# Nanobody changes at the surface of UDP-N-acetylglucosamine kinase

The target is a bacterial UDP-N-acetylglucosamine kinase: MSPNVYIVAGPNGAGKTTFAREFLPNYVKCLEFANADLIAEGISPFSPEQAAIRAGRLMIEQIHLLANRSSDFGFETTLAGKSYVRLLADLKSKDYRIYLYFL

The starting nanobody, numbered sequentially along its chain: QVQLVESGGGLVQAGGSLTLSCVASGRTFRPISMGWFRQAPGKEREFVAAIEAILGSTNYADSVKGRFTISRDDAKNTVYLQMNSLKPEETAVYYCAASHLINFGGRPEDYEYWGQGTQVTVSS

Predicted structure:
């Protein structure tokens, strides 16, 4: 059975985290959620720029761990830049079913 | 909610060509996978072709490879199916379908949104 990834996408302030908190656990029964803003919030309230860089790295590491275990998970993104194209290709190569919810 | 409207169906002679169009509209259309299924009388709906959101990869049923081409125009929220060298057994209602699943599978169950269909009739 192929694993699922649920991508919540849209510009900052579009309500991505709010949607994901309701949707992932309740509608698709997915409890793994990678969110760099939440990670940064937990690490360093006084150095948000430095926490943002570290949180982004930690989010990517978590995504790779989950993908290597074929776990269902979700994450949010703005789809800005081209870095997401490589991530999607990697997930597709791991037989992931990729769902996109654009806000 | 996404709404899908097919057009371009009709009567064509065997060996002929036809282009189907599907316009997507609704609350928010961006970016979803879109594809085509067809259903002949008395048969189950079968996969024809799909184009994935974002990556743009295409998939075709073996029976249509080399003869059909799926493409899209994101500015118009439209997907096209160019059908060449049509055979009488391809007479069917052709349905446009769409899914939040952006790396497409060939199963109807994976699609959340469906058009009402357009009839294609290929005469001998």
């Amino acid at each position: 059975m192929s694993p699922n990834v649920y991508i919540v996408a849209g510009p900052n302030g579009a309500g991505k985290t709010t949607f994901a908190r309701e949707f992932l656990p309740n509608y698709v029964k997915c409890l793994e959620f990678a969110n760099a803003d939440l990670i940064a919030e937990g690490i360093s309230p006084f150095s948000p720029e430095q926490a943002a860089i570290r949180a982004g790295r930690l989010m990517i590491e978590q995504i790779h761990l989950l993908a290597n275990r074929s776990s269902d998970f979700g994450f949010e993104t703005t789809l800005a830049g081209k870095s997401y194209v490589r991530l999607l290709a990697d997930l597709k190569s791991k037989d992931y079913r990729i769902y996109l919810y654009f806000l | 909610q996404v709404q899908l409207v097919e057009s371009g169906g009709g009567l064509v002679q065997a060996g002929g060509s036809l282009t189907l169009s599907c316009v997507a509209s609704g609350r928010t259309f961006r970016p979803i996978s879109m594809g085509w299924f067809r259903q002949a009388p008395g048969k189950e709906r079968e996969f024809v072709a799909a184009i994935e959101a974002i990556l743009g990869s295409t998939n075709y049923a073996d029976s249509v490879k080399g003869r059909f081409t799926i493409s899209r125009d994101d500015a118009k929220n439209t997907v096209y199916l160019q059908m060449n060298s049509l055979k009488p057994e391809e007479t069917a209602v052709y349905y446009c379908a769409a899914s939040h699943l952006i790396n497409f599978g060939g199963r109807p169950e994976d699609y959340e949104y469906w058009g009402q269909g357009t009839q294609v009739t290929v005469s001998s």

Every structure and effect below comes from comparing computer models of the complex, not from measurement.

1. What do L101V and N103I do in the nanobody's CDR3? Prediction: computed binding goes down sharply. In the starting design, Leu101 rests against target strand residues Arg97, Ile98 and Tyr99, while Asn103 hydrogen-bonds to the backbone of target Tyr96 and Ile98. The mutant cannot be placed reliably. Valine's shorter reach and isoleucine's lack of a polar group could both contribute.

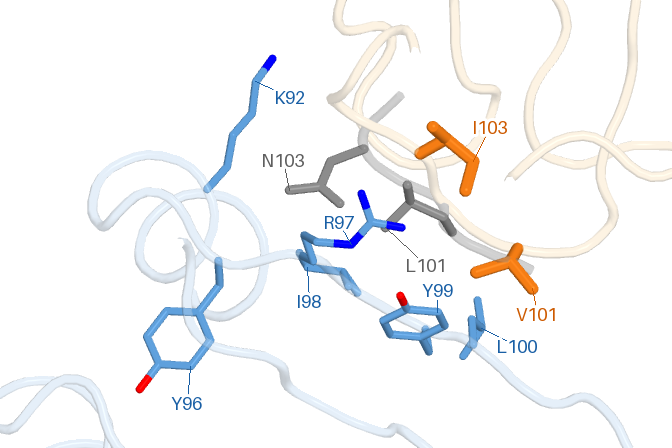
L101V and N103I beside target Lys92 and Tyr96 to Leu100, with old side chains gray, new ones orange and target residues blue. Only one of the repeated predictions is pictured each time, with dashes for its possible hydrogen bonds; the text follows the consensus of the predictions, so the two can differ.

2. How do L55V in CDR2 and H100I and L101V in CDR3 fare? Prediction: the mutant ranks far worse, with no dependable docking position. Binder Leu55 only grazes the target, but His100 makes two kinds of hydrogen bond to the backbone of target Leu100 and lies against Tyr101. Isoleucine could keep a main-chain bond, but its side chain cannot form one.

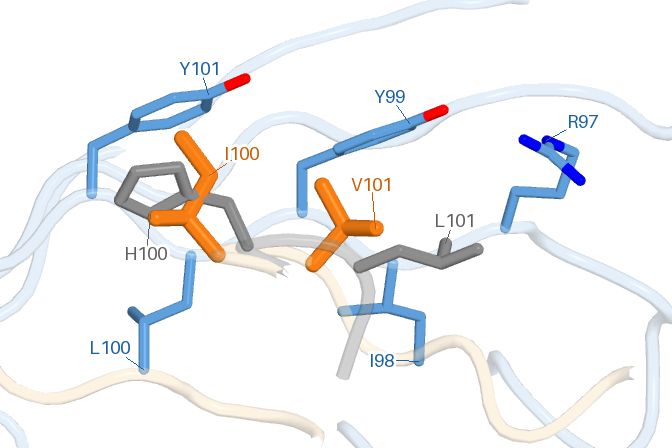
H100I and L101V, overlaid on the starting pose, with target Arg97 to Tyr101.

3. What about S57L in CDR2 with L101F? Prediction: the pair is computed to be strongly unfavorable, and the binding mode becomes uncertain. Binder Ser57 just brushes target Lys92. Both replacements add bulk, and a rigid ring may fit poorly where leucine meets the target strand.

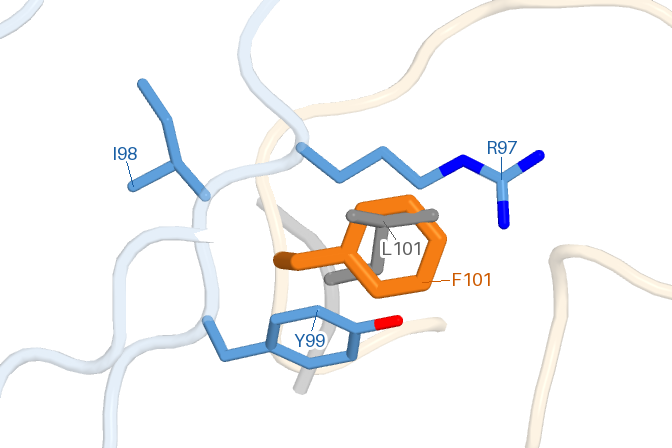
L101F next to target Arg97, Ile98 and Tyr99.

4. What follows from R30S and P31I in CDR1, plus I102L in CDR3? Prediction: computed binding drops steeply, leaving no trustworthy pose. Binder Pro31 normally covers target Leu100 and Phe102, with Arg30 at the margin. Ile102 touches target Leu88, Ile98 and Leu100 and pairs its backbone with Ile98. Leucine branches differently and favors strands less, which might disturb that pairing.

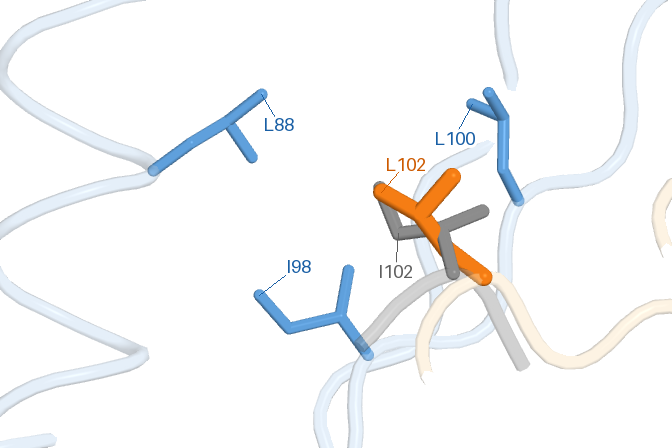
I102L among target Leu88, Ile98 and Leu100.

5. How does the design respond to L55A, L101I and I102V? Prediction: they are expected to impair binding severely, and the model settles on no clear arrangement. All three stay hydrophobic, but two shrink and one moves its branch point. The CDR3 contacts along target Arg97 to Leu100 may depend on shape as well as greasiness.

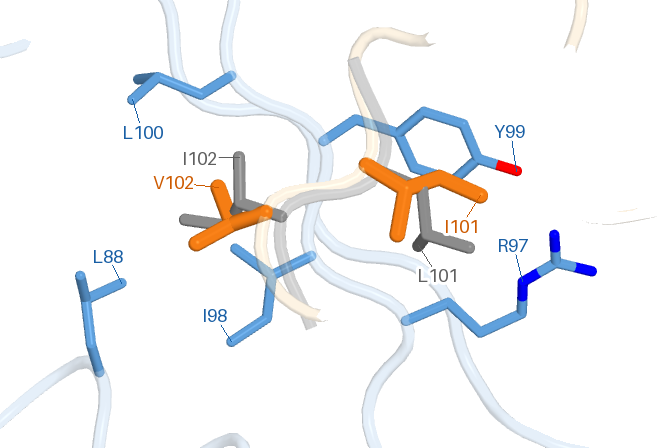
I102V and L101I with target Leu88 and Arg97 to Leu100.

6. What does A53S do in CDR2? Prediction: computed binding is essentially unchanged, so the starting design remains the current lead. Neither alanine nor serine holds a steady target contact. The salt bridge from binder Glu52 to target Lys92 disappears, apparently at little cost.

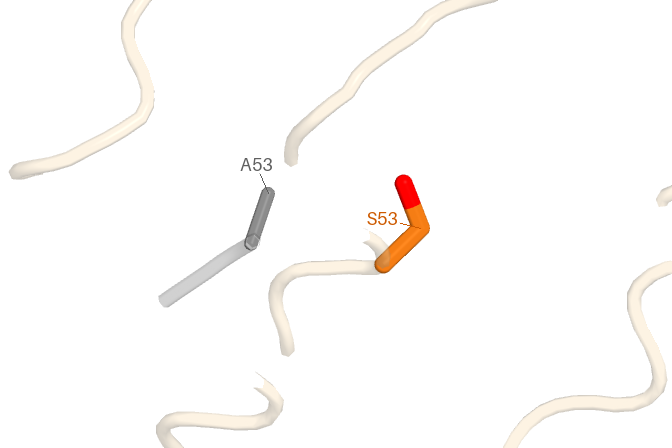
A53S, with no target residue near enough to draw.

7. Does R107K in CDR3 make a difference? Prediction: the mutant ranks about level and is not kept. Binder Arg107 sits near the like charge of target Arg97, whereas lysine makes no lasting contact. Relieving that possible repulsion brings no clear benefit.

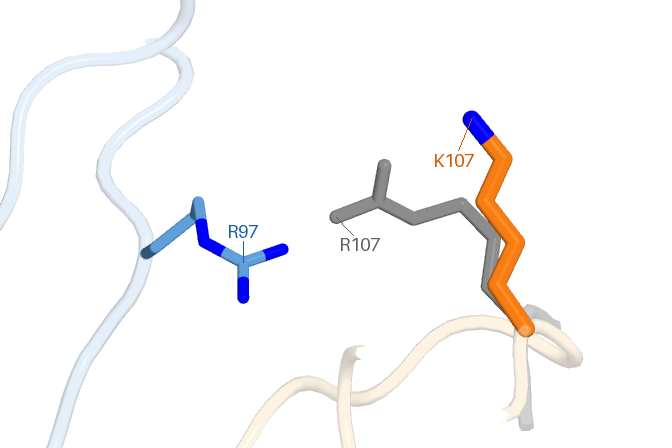
R107K near target Arg97.

8. What happens with R30Y, L55S and N103R, one in each CDR? Prediction: computed binding falls a long way, with no credible pose. Binder positions 30 and 55 make only glancing contacts. At 103, a compact amide bonded to the target backbone gives way to a long cation, plausibly a poor neighbor for target Lys92 and Arg97.

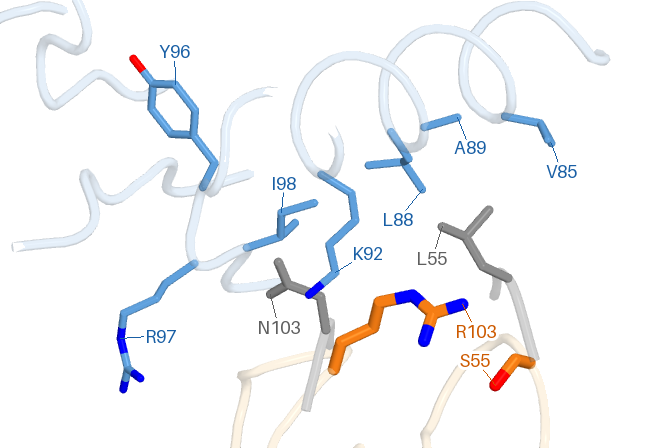
N103R and L55S with target Val85, Leu88, Lys92 and Tyr96 to Ile98.

9. What comes of P31R in CDR1 and S99A in CDR3? Prediction: computed binding goes up greatly, and this mutant becomes the current lead. Binder Arg31 keeps proline's contact with target Phe102, though not with Leu100, and Arg30 now also leans on Phe102. Position 99 has no steady target contact either way. The Glu52 salt bridge and binder Ile102's contact with target Leu100 are lost. Either change may help the loops settle, but the contacts hardly explain so large a gain.

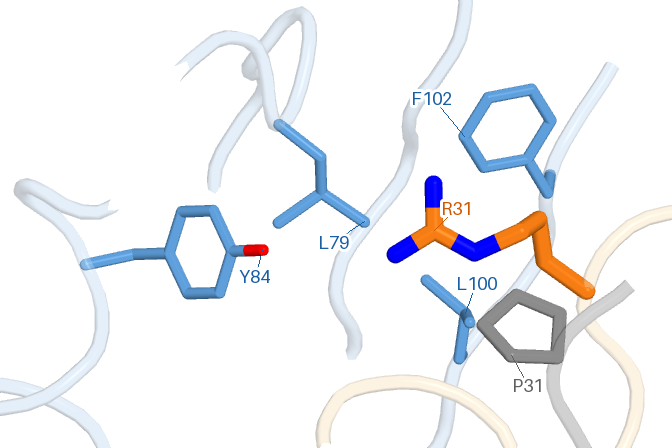
P31R with target Leu79, Tyr84, Leu100 and Phe102.

10. How do R31I, L101V and N103D compare with the current lead? Prediction: they rank far worse, and the complex is poorly defined. The changes replace binder side chains that meet target Phe102, Tyr99 and Arg97. Aspartate resembles asparagine in shape but cannot donate a side-chain hydrogen bond, a possible problem beside the backbone of target Tyr96 and Ile98.

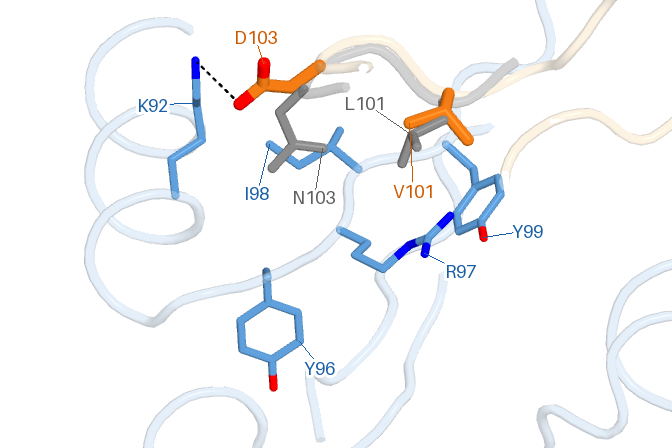
N103D and L101V beside target Lys92 and Tyr96 to Tyr99.

11. What if CDR1 takes T28G, R30V and R31F? Prediction: the combination is computed to be unfavorable. Binder Phe31 reaches target Leu79, Leu100 and Phe102, and both Glu52 and Ser57 gain polar contacts with target Lys92. However, positions 28 and 30 let go of the target, and binder Ile54 loses target Leu79. Those losses may outweigh the new contacts.

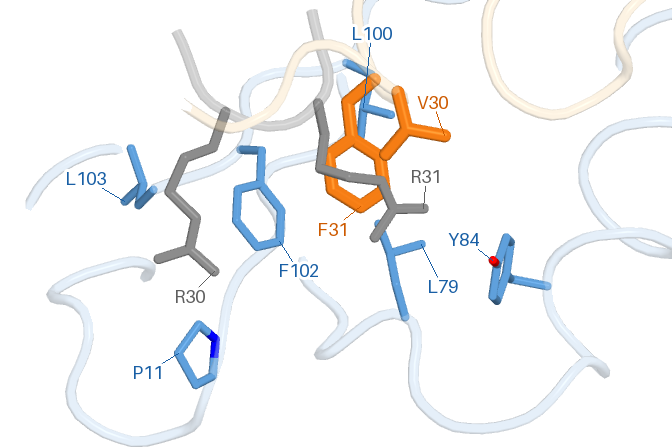
R31F and R30V with target Leu79, Tyr84, Leu100 and Phe102.

12. And R30I, R31I and M34V in the same loop? Prediction: computed binding goes down. Binder Ile31 still touches target Phe102, but Ile30 does not, and position 34 stays out of contact. Binder Arg27 gains a hydrogen bond to the Phe102 backbone and the Glu52 salt bridge returns, while Ile54 again loses target Leu79. A short, branched residue at 30 may be a poor substitute for arginine's long stem.

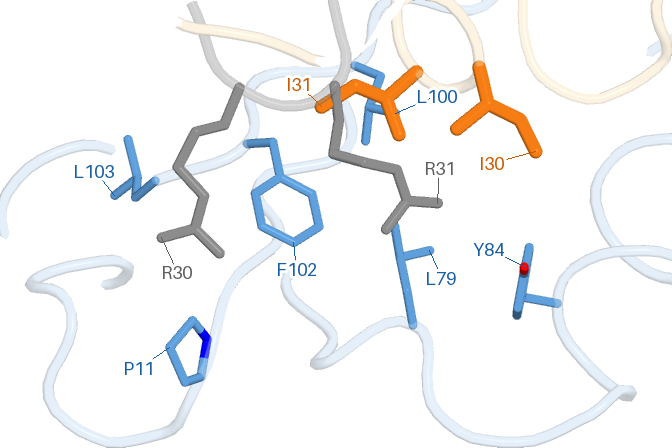
R31I and R30I with target Leu79, Leu100, Phe102 and Leu103.

13. What is the effect of I32T alone in CDR1? Prediction: it is expected to impair binding greatly, and no reliable pose emerges. Binder Ile32 has no steady target contact, so the contacts offer no explanation. It may support the loop's shape in this sequence.

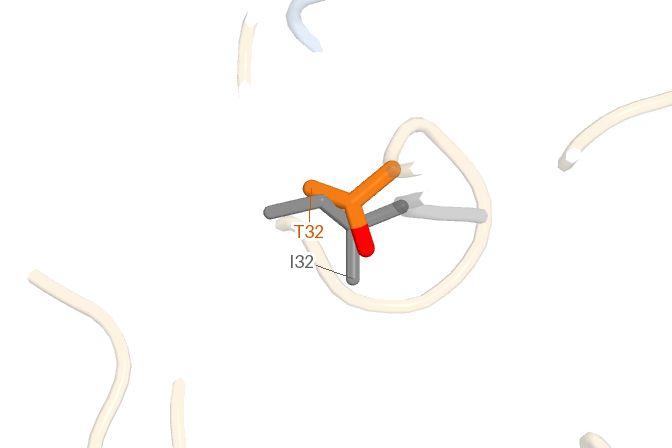
I32T overlaid on the current lead's pose, with no target residue close enough to show.

14. Where do E52W in CDR2 and I102M in CDR3 leave the design? Prediction: it ranks much worse, without a convincing docked structure. Binder Glu52 is out of contact in the current lead, while Ile102 packs and pairs backbones with target Ile98. Tryptophan could crowd the loops, and flexible methionine may hold the strand less firmly.

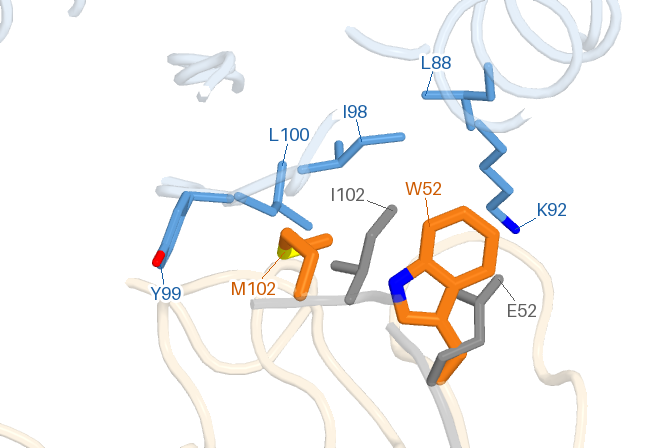
I102M and E52W, overlaid on the current lead's pose, with target Leu88, Lys92 and Ile98 to Leu100.

15. What do three tyrosines, I54Y, L55Y and L101Y, bring? Prediction: a large fall in computed binding, with the nanobody's placement unresolved. Binder Ile54 had nestled among target Leu79, Tyr84, Leu88 and Leu100, with Leu55 at the edge and Leu101 on the strand. Three rings with polar tips may be too much for these largely hydrophobic contacts.

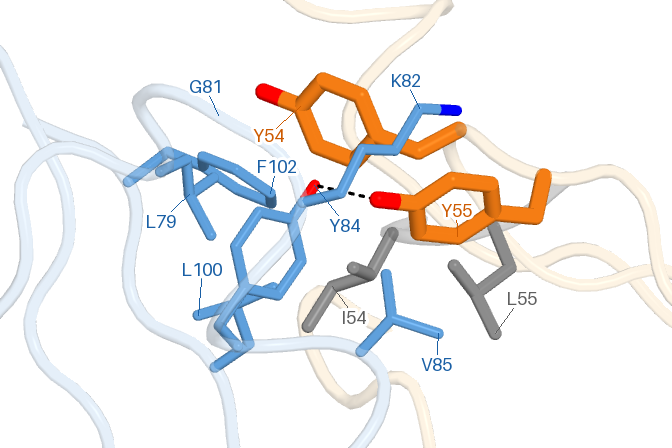
I54Y and L55Y with target Leu79, Tyr84, Val85, Leu100 and Phe102.

16. How about I54L, L101R and D110Y? Prediction: the set is computed to be unfavorable. Binder Leu54 misses target Leu100. Arg101 keeps leucine's contacts but puts a positive charge by target Arg97, and Tyr110 gives up aspartate's salt bridge to that same residue. Although binder Arg107 is no longer close to it, the charge balance there probably suffers.

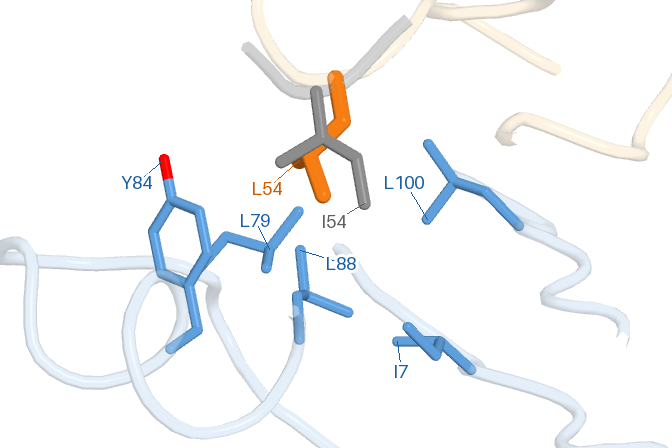
I54L among target Ile7, Leu79, Tyr84, Leu88 and Leu100.

17. What does A53S do now that Arg31 and Ala99 are in place? Prediction: computed binding goes up, making this the current lead. Serine, like alanine, only skims target Leu100, but binder His100 gains a contact with target Tyr99. The benefit looks indirect and dependent on context, since the same change was neutral earlier.

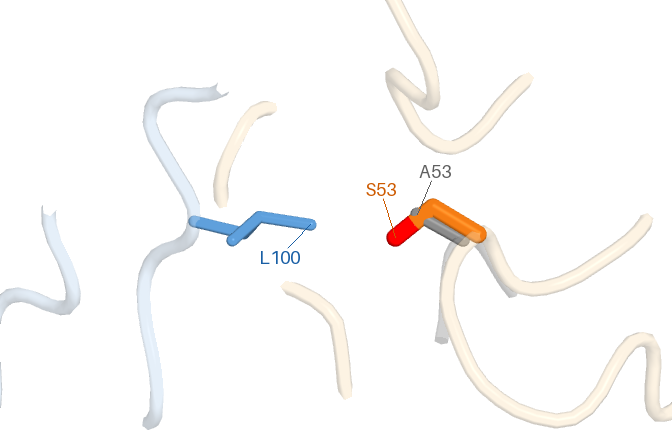
A53S next to target Leu100.

18. What results from T28I, I54W and L101M? Prediction: the mutant ranks worse. Binder Trp54 adds target Leu79, and Met101 preserves leucine's contacts. Position 28 leaves target Phe19 and Tyr101, where binder Phe29 takes over. Binder His100, however, loses its packing on target Tyr99 and Leu100 and one hydrogen bond to the Leu100 backbone. A loosened grip on the strand is a plausible cause.

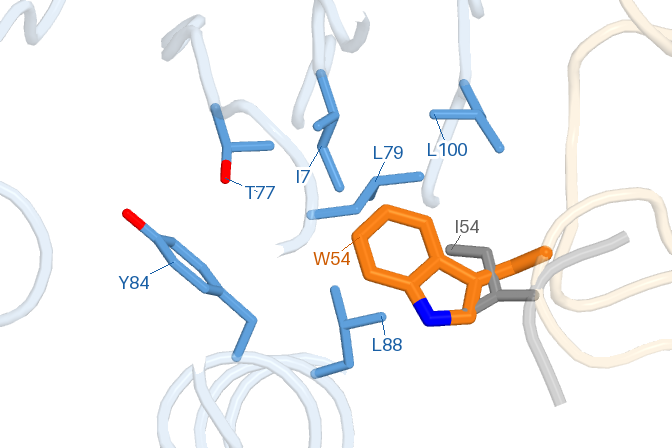
I54W with target Ile7, Thr77, Leu79, Tyr84, Leu88 and Leu100.

19. How do R31I and I32T in CDR1 combine with G105P in CDR3? Prediction: they are expected to improve binding, and the mutant becomes the current lead. Binder Ile31 leaves target Phe102, Thr32 meets target Leu100, and Phe29 settles against target Phe19, Tyr101 and Leu103. In exchange, binder Thr28, Ile54 and His100 lose target Phe19, Leu88 and Tyr99, respectively. Pro105 makes no steady contact but may stiffen CDR3. Since I32T alone was strongly unfavorable in an earlier lead, the gain probably depends on the surrounding changes.

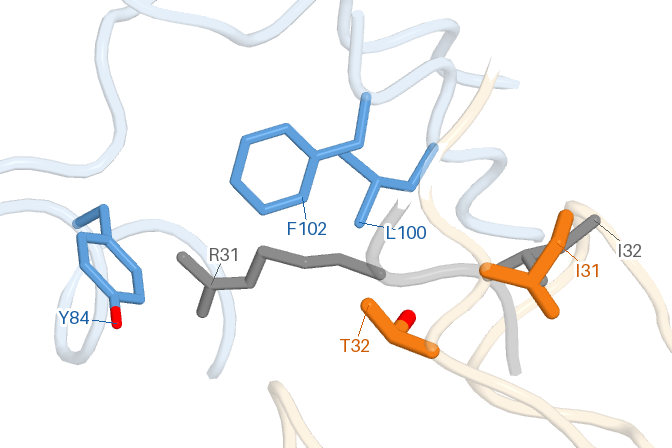
R31I and I32T with target Tyr84, Leu100 and Phe102.

That mutant is the best design overall. It carries P31I, I32T, A53S, S99A and G105P, ranks far better than the start and has a confidently modelled interface.

Its sequence is: QVQLVESGGGLVQAGGSLTLSCVASGRTFRITSMGWFRQAPGKEREFVAAIESILGSTNYADSVKGRFTISRDDAKNTVYLQMNSLKPEETAVYYCAAAHLINFPGRPEDYEYWGQGTQVTVSS

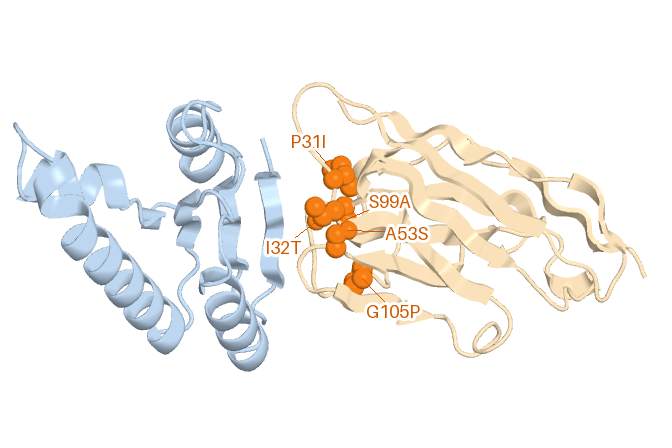
The final complex, with the target pale blue, the binder pale orange and side chains that differ from the start as orange spheres.

The predictions favor a binder that pairs backbones with the target's strand from Arg97 to Phe102. Binder His100, Ile102 and Arg30 make main-chain hydrogen bonds to target Leu100, Ile98 and Phe102, respectively. Around them, the preferred pattern is a polar ring at 100, leucine at 101 against target Arg97 and Tyr99, a branched hydrophobe at 102, and a small amide at 103 bonded to the target backbone. Acidic Asp110 complements target Arg97, and Phe104 packs against it.

On the flanks, the models favor aromatic Phe29 against target Phe19, Tyr101 and Leu103, long Arg30 on Phe102, compact Thr32 and Ile54 on Leu100, and aliphatic Leu55 against Leu88 and Lys92. A salt bridge to Lys92 appears dispensable.

The predictions argue against replacing binder residues 100 to 103, losing Arg30 or putting bulky rings at 54, although those changes always came with others and none can be blamed alone. Changes with little or no direct contact feature in every computed gain, but as A53S and I32T show, their value depends on the rest of the sequence.